The target is a Sigma 54 modulation protein / S30EA ribosomal protein from the Microgenomates group, possibly a single domain of it: MGIMELVMRIGFLWSGLDNKKERREGVVRKRLMSLGRLLSNFSKESQRARVGIYKRERWGYRVKFEMELPGKKIFAEGKGKDLIKTVVEVREKVKRQIKGHVERLRGN

The starting binder is a nanobody (VHH): QVQLQESGGGLVQAGGSLRLSCAASGSTFSIYSMGWYRQAPGKQRELVAVIHGGGILYADSVKGRFTISRDNAKNTVYLQMDSLRPEDTAVYYCNAINRYNYNDWYWGQGTQVTVSS

Predicted complex (target, then binder):
Amino acid sequence: MGIMELVMRIGFLWSGLDNKKERREGVVRKRLMSLGRLLSNFSKESQRARVGIYKRERWGYRVKFEMELPGKKIFAEGKGKDLIKTVVEVREKVKRQIKGHVERLRGN
Amino acid sequence: QVQLQESGGGLVQAGGSLRLSCAASGSTFSIYSMGWYRQAPGKQRELVAVIHGGGILYADSVKGRFTISRDNAKNTVYLQMDSLRPEDTAVYYCNAINRYNYNDWYWGQGTQVTVSS
Repeated sequence: MGIMELVMRIGFLWSGLDNKKERREGVVRKRLMSLGRLLSNFSKESQRARVGIYKRERWGYRVKFEMELPGKKIFAEGKGKDLIKTVVEVREKVKRQIKGHVERLRGN
Repeated sequence: QVQLQESGGGLVQAGGSLRLSCAASGSTFSIYSMGWYRQAPGKQRELVAVIHGGGILYADSVKGRFTISRDNAKNTVYLQMDSLRPEDTAVYYCNAINRYNYNDWYWGQGTQVTVSS
């Protein structure tokens, strides 16, 4: 025992990335799954994320993350020319929001 | 805008159970989550549980012993407290938490739970 179960479910929306190889969905999913440790005290029904990834030829990528938590709706977004770096930047914004939310709930 | 009334508190022996109720009147808009907090003498008020839709968060100290639930038809949230311990003794408060504005919280007046050893 001691193996972390994969509990967070991610629904992806892809725009401007019709070639599935360019999506690198497995890599993106793996990078976002690290958030699961912050969600372990929330029920499974709370551990559902929607992630939108939008590519434009001139701009690169826009990444949007949404999740419904008890007491707070989580939303973060970012833009960048590198898909994986942009995903990681959005993940860090989400991490801060989840930690801040738990701290706020516990400090009241 | 939101009025909350707790009930179901009382005196119970350690190992026993109680079920708290919180009736909400006014609008329990989709922007509010419902929760339970408690405050023991000499301590700060602490989180017990929060529920919104099917999503739930429990404090570590009550996980596995307490269950929060809701009945949308009755605008009522419940806290089933099992395997009670003397350290669960506190005034229990129901609250409504604005999911978009942390300054917009409503509180009930509290119900006393006393767990004797």

The site includes the target's stretch from Ser40 to Ser46, the turn between strands from Glu68 to Lys73, and the last helix and tail from His101 to Asn108. The nanobody meets it with its three CDR loops and part of its framework. Numbering is sequential along each chain and follows no antibody scheme.

Every structure and outcome here is a computed prediction, with no affinity measurement behind it. Each trial is compared with the parent sequence, the best design up to that point.

## Trial 1: Tyr58Arg and Asn103Asp

The binder takes Tyr58Arg in CDR2 and Asn103Asp in CDR3, and ranks far worse. In the parent sequence, Tyr58 only grazes the target's Asn41, and Asn103 has no lasting contact. The variant cannot be placed reliably on the target, and the effects of the two new charges cannot be separated.

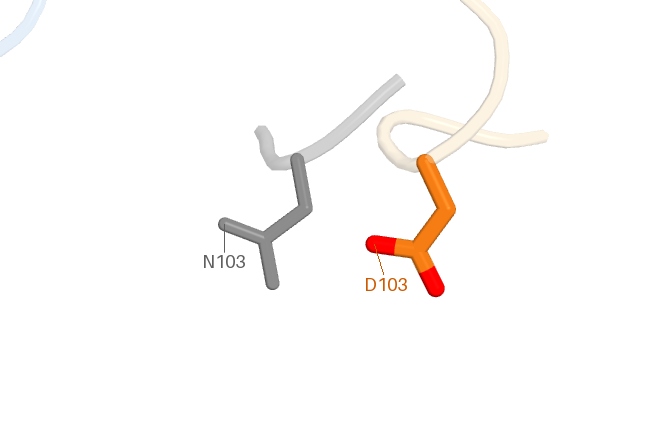
Asn103Asp overlaid on the parent pose, with the old side chain gray and the new one orange; target residues, blue in these close-ups, are too distant to appear. Throughout, dashed lines are the polar contacts of just the one model drawn; the text counts only contacts that most of the models share.

## Trial 2: Gly55Leu

With Gly55Leu in CDR2, predicted affinity decreases sharply. Gly55 lightly touches the target's Ser43, Glu45, Ser46 and Pro70, while the leucine variant has no dependable binding mode. In this sequence, the loop may have trouble accommodating a side chain.

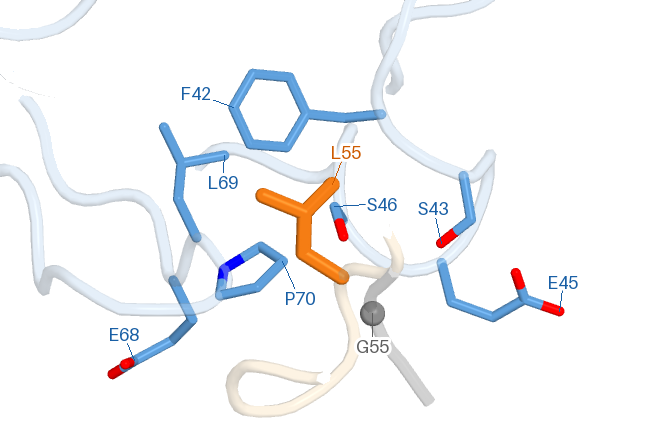
Gly55Leu overlaid on the parent pose, near the target's Ser43, Glu45, Ser46 and Pro70.

## Trial 3: Asn98Arg

Asn98Arg, in CDR3, ranks much lower. Asn98 only brushes the target's Gly71, yet with arginine the position of the whole binder becomes uncertain. So slight a contact does not explain the loss; the asparagine may help shape its own loop.

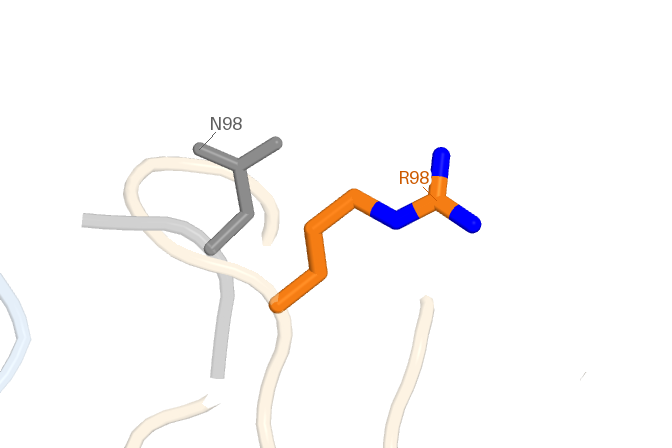
Asn98Arg, with no target residue near enough to draw.

## Trial 4: Arg99Lys

The CDR3 mutation Arg99Lys is predicted to weaken binding. Arg99 forms a salt bridge with the target's Glu68 and rests against Gly71 and Lys72. Lysine keeps the charge but yields no reliable complex, which suggests that arginine's reach or its broad, flat guanidinium group matters.

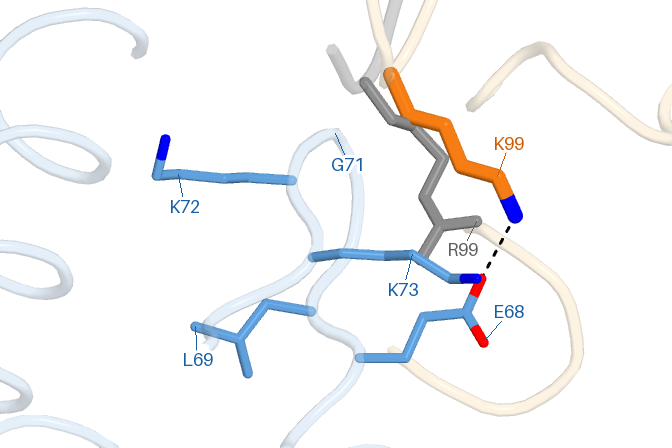
Arg99Lys beside the target's Glu68, Gly71 and Lys72.

## Trial 5: Leu57Phe

Leu57Phe in CDR2 ranks better and gives the new parent sequence. Leu57 lies against the target's Asn41 and Phe42. Phenylalanine keeps these contacts and also reaches Val102 and Leu105 on the helix, while the backbone of the binder's Tyr58 gains a hydrogen bond to Asn41. The larger ring probably fills the hydrophobic space between loop and helix more completely.

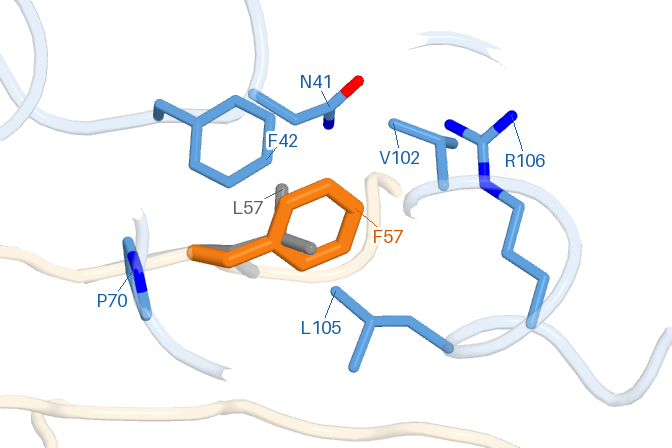
Leu57Phe among the target's Asn41, Phe42, Val102 and Leu105.

## Trial 6: His52Ala

Predicted affinity falls steeply with His52Ala in CDR2. The histidine ring sits against the target's Pro70, and without it no convincing pose emerges. Aromatic rings pair well with proline, and a methyl group is probably too small to substitute.

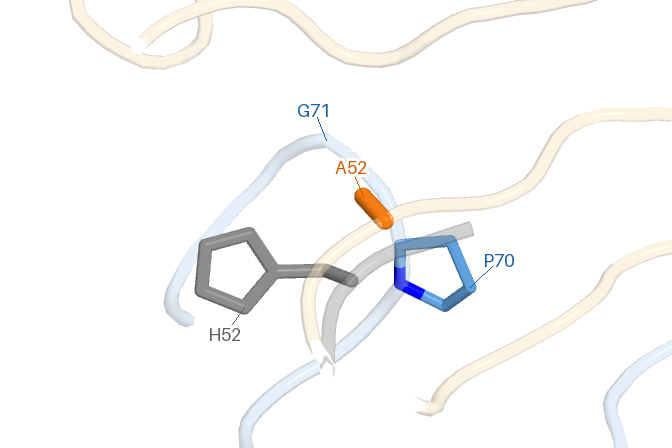
His52Ala next to the target's Pro70 and Gly71.

## Trial 7: Tyr102Trp

Tyr102Trp, in CDR3, ranks lower. Tyrosine contacts the target's Lys72 and Arg104 and forms a hydrogen bond to His101. Tryptophan touches the same residues but loses that bond, and its extra surface apparently does not compensate.

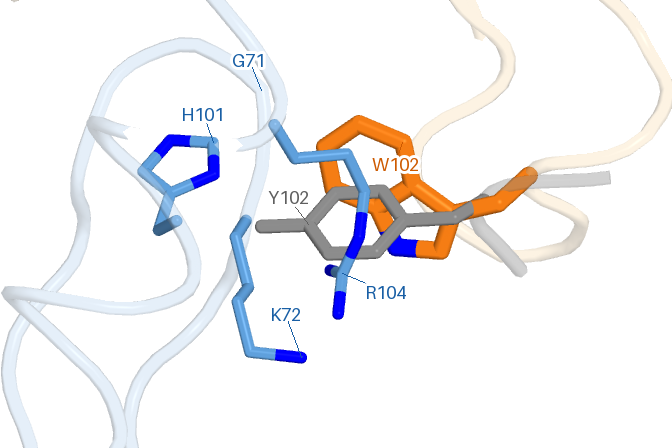
Tyr102Trp with the target's Lys72, His101 and Arg104.

## Trial 8: Gly55Leu

Gly55Leu returns, now on a parent sequence containing Phe57, and is predicted to strengthen binding, so it is kept. Where glycine makes only glancing contacts, leucine nestles against the target's Glu45, Ser46, Glu68 and Pro70.

Only residue 57 distinguishes this variant from the one in trial 2. Perhaps Phe57 anchors CDR2 well enough for the leucine to settle. A mutation's predicted effect can reverse when a neighbor changes.

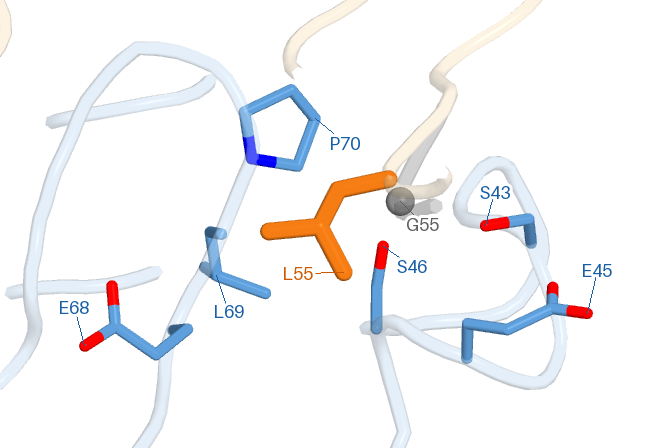
Gly55Leu among the target's Glu45, Ser46, Glu68 and Pro70.

## Trial 9: Ile97Pro

At the base of CDR3, Ile97Pro ranks worse. Ile97 skims the target's Gly71 and Leu105, whereas proline keeps no steady contact. Elsewhere in the binder, Tyr37 gains a hydrogen bond to Asn108, but Ser33 loses its bond to the Gly71 backbone and Val50 loses contact with Pro70 and Leu105. Proline's constrained backbone may shift the surrounding binding surface.

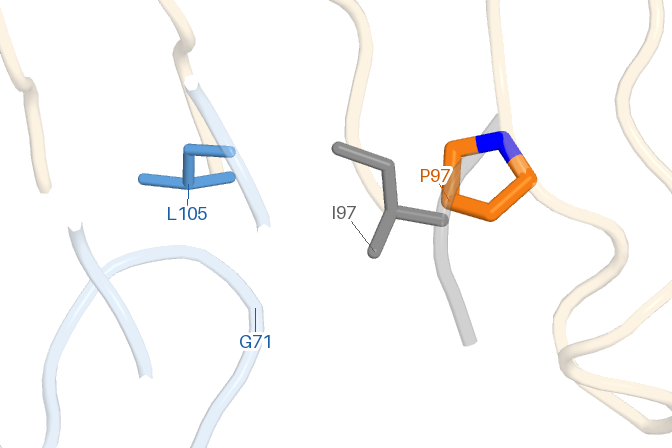
Ile97Pro near the target's Gly71 and Leu105.

## Trial 10: Leu55Tyr

Leu55Tyr in CDR2 decreases predicted affinity. Both side chains contact the target's Glu45, Ser46, Glu68 and Pro70, so the contacts alone do not explain the difference. A compact, branched side chain may fit better than a long, flat ring.

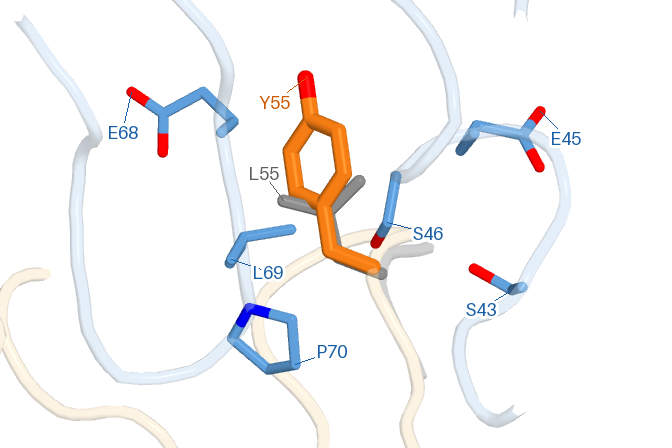
Leu55Tyr against the target's Glu45, Ser46, Glu68 and Pro70.

## Trial 11: Ser33Thr

The CDR1 mutation Ser33Thr ranks higher and joins the parent sequence. Serine forms a hydrogen bond to the backbone of the target's Gly71, while threonine only lightly touches Pro70 and Gly71. The salt bridge from the binder's Arg99 to Glu68 also disappears. These changes do not account for the gain.

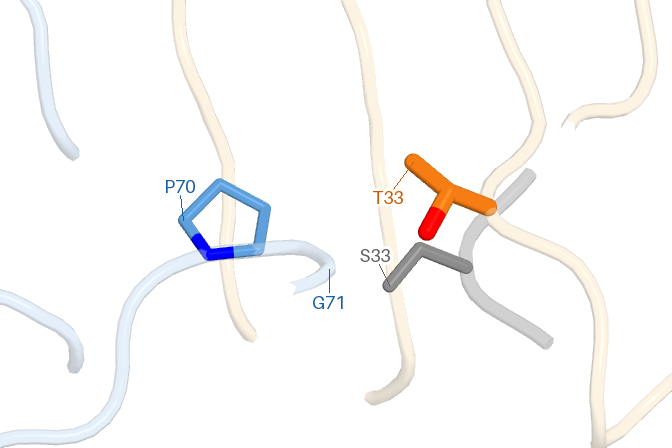
Ser33Thr beside the target's Pro70 and Gly71.

## Trial 12: Leu55Arg

Leu55Arg in CDR2 is predicted to weaken binding greatly. Leu55 now contacts the target's Leu69 as well as Glu45, Ser46, Glu68 and Pro70. The glutamates might seem to invite arginine, but the variant has no trustworthy pose. Burying a long, charged side chain here may cost more than a salt bridge could repay.

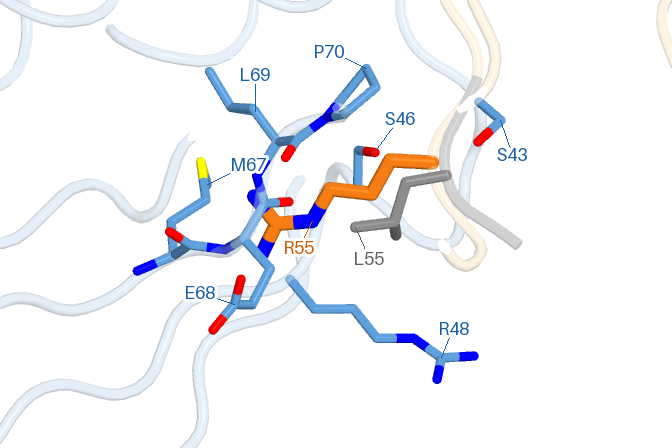
Leu55Arg overlaid on the parent pose, near the target's Ser46, Glu68, Leu69 and Pro70.

## Trial 13: Thr33Ala and Gly54Asp

Together, Thr33Ala in CDR1 and Gly54Asp in CDR2 rank about level with the parent sequence, which stays. Alanine keeps threonine's faint contact with the target's Gly71 but not with Pro70. Gly54 grazes Ser43 and Glu45; aspartate presses against Glu45, bringing like charges close. The binder's His52 gains a hydrogen bond to the Gly71 backbone. Gains and losses may cancel, but neither mutation is tested alone.

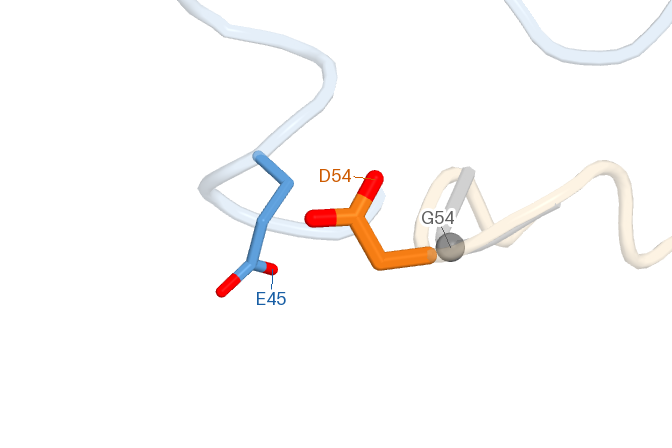
Gly54Asp next to the target's Glu45.

## Trial 14: Ile56Leu

Ile56Leu in CDR2 leaves predicted affinity essentially unchanged and is not kept. Both residues bond to the target's Ser43 through their backbone, and leucine adds some packing against it. The main chain seems to do the important work here.

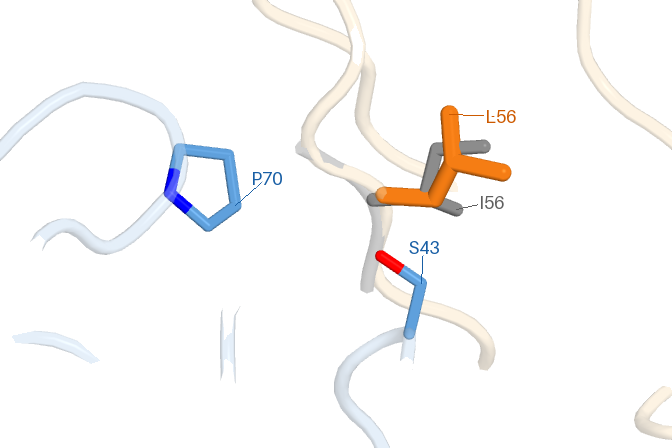
Ile56Leu with the target's Ser43 and Pro70.

## Trial 15: Phe57Lys

Phe57Lys in CDR2 ranks far lower. The ring rests against the target's Asn41, Phe42 and Val102, whereas lysine leaves the complex poorly defined. Taken with the gain from leucine to phenylalanine, this suggests a patch that favors hydrophobic bulk and has no place for a buried positive charge.

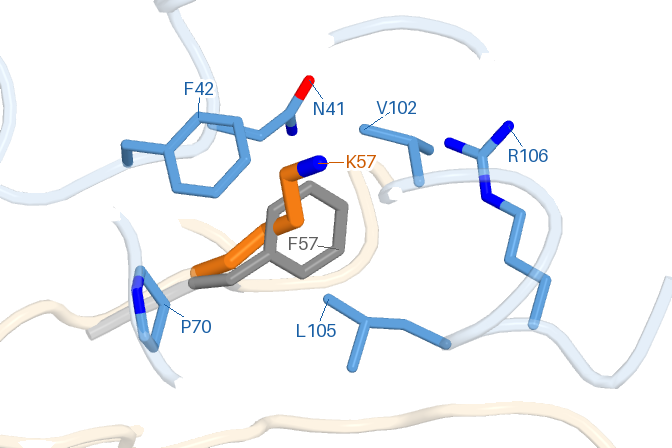
Phe57Lys overlaid on the parent pose, among the target's Asn41, Phe42, Val102 and Leu105.

## Trial 16: Leu55Lys

With Leu55Lys in CDR2, the design ranks much worse. Leucine's fit against the target's Glu45, Ser46 and Glu68 to Pro70 gives way to an uncertain pose, as with arginine. Despite its acidic residues, this spot appears to prefer a nonpolar side chain of moderate size.

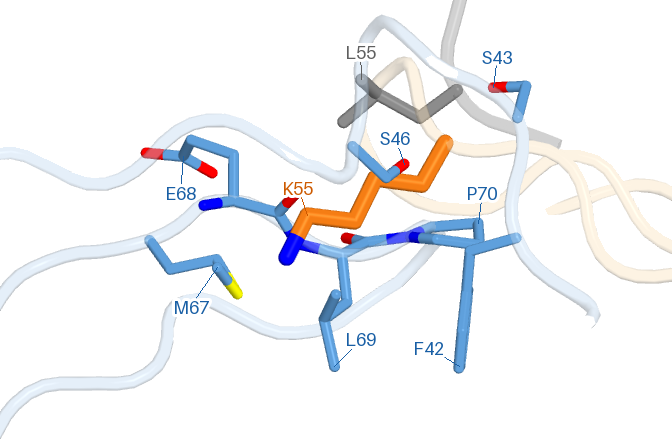
Leu55Lys overlaid on the parent pose, near the target's Ser46, Glu68, Leu69 and Pro70.

## Trial 17: Ala59Val

Ala59Val, at the end of CDR2, ranks about the same, so alanine remains. Alanine just reaches the target's Asn41, and valine adds an equally faint contact with Arg106. The position is probably too peripheral for a little extra bulk to matter.

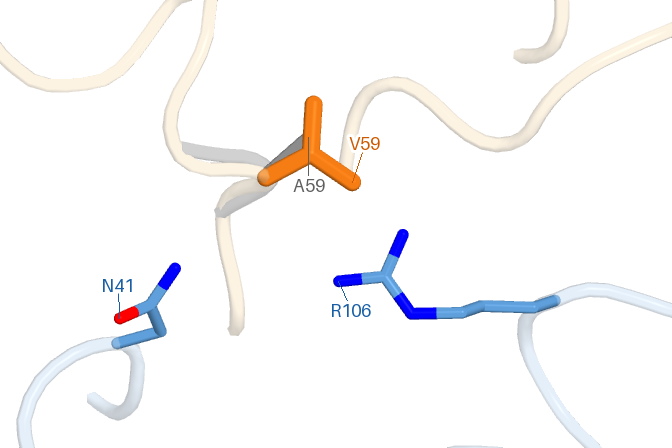
Ala59Val near the target's Asn41 and Arg106.

## Trial 18: Arg99Pro

Arg99Pro in CDR3 brings a large decrease in predicted affinity. In this parent sequence, Arg99 only skims the target's Gly71, Lys72 and Lys73, yet the proline variant cannot be placed with confidence. Proline removes the long side chain and restricts the backbone, either of which could unsettle the loop.

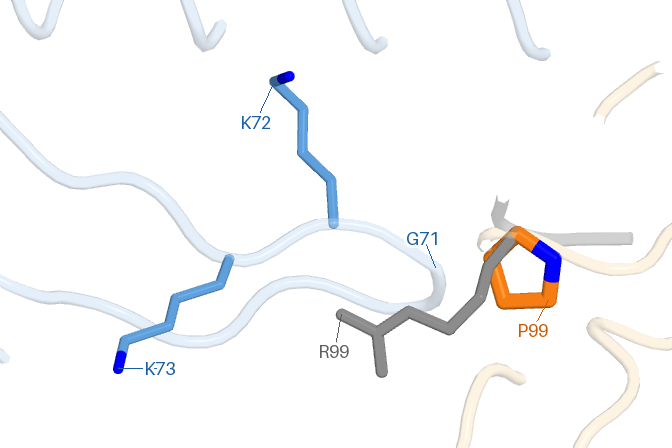
Arg99Pro overlaid on the parent pose, beside the target's Gly71, Lys72 and Lys73.

## Trial 19: Tyr58Ile and Ile97Thr

Tyr58Ile in CDR2 and Ile97Thr in CDR3 together rank better, and both are kept. Ile58 preserves tyrosine's backbone hydrogen bonding to the target's Asn41. Ile97 has no steady contact in this parent sequence, while threonine lightly touches Arg104 and Asn108. The binder's Tyr37 gains packing and a hydrogen bond with Asn108, and Arg99 recovers its salt bridge to Glu68. The pair may seat the binder better, though neither mutation can be credited alone.

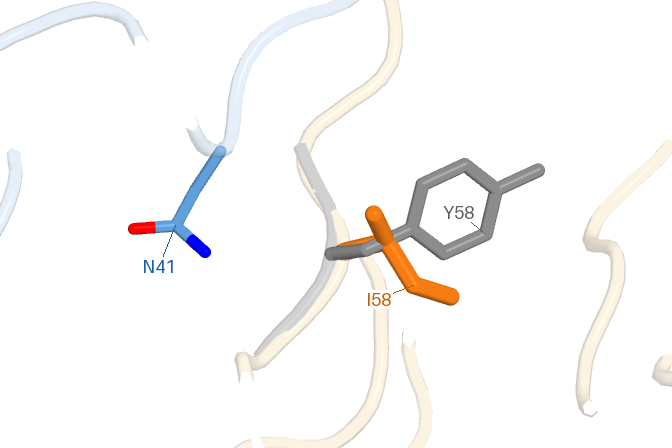
Tyr58Ile beside the target's Asn41.

## The resulting design

The best design overall carries Ser33Thr, Gly55Leu, Leu57Phe, Tyr58Ile and Ile97Thr. It ranks far higher than the starting nanobody, and its interface is predicted with confidence.

Its sequence is: QVQLQESGGGLVQAGGSLRLSCAASGSTFSIYTMGWYRQAPGKQRELVAVIHGGLIFIADSVKGRFTISRDNAKNTVYLQMDSLRPEDTAVYYCNATNRYNYNDWYWGQGTQVTVSS

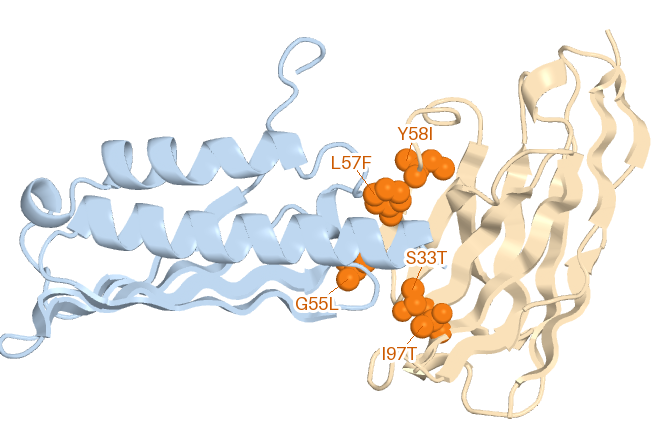
The final complex, with the target pale blue, the binder pale orange and the side chains that differ from the start as orange spheres.

## What this target wants from a binder

The predictions favor an interface centered on CDR2. Binder position 57 suits a hydrophobic aromatic ring against the target's Phe42 and Val102. With that ring present, position 55 suits leucine, which fits between Ser46 and the Glu68 to Pro70 segment. His52 supplies a ring against Pro70. Positions 56 and 58 bond through their backbones to Ser43 and Asn41, and accept some side-chain variation.

Around the target's Gly71 turn, the predictions favor a small residue at binder position 33, with threonine ahead of serine, along with arginine at 99, within reach of Glu68, and tyrosine at 102, against Arg104. The binder's framework residues Tyr37, Arg45, Leu47, Val50 and Trp107 cover the target's Leu105, Arg106 and Asn108 in the model, though no trial varies them.

The predictions disfavor positive charge at binder positions 55, 57 and 98, larger rings at 55 and 102, alanine at 52, lysine at 99, and proline at 97 or 99.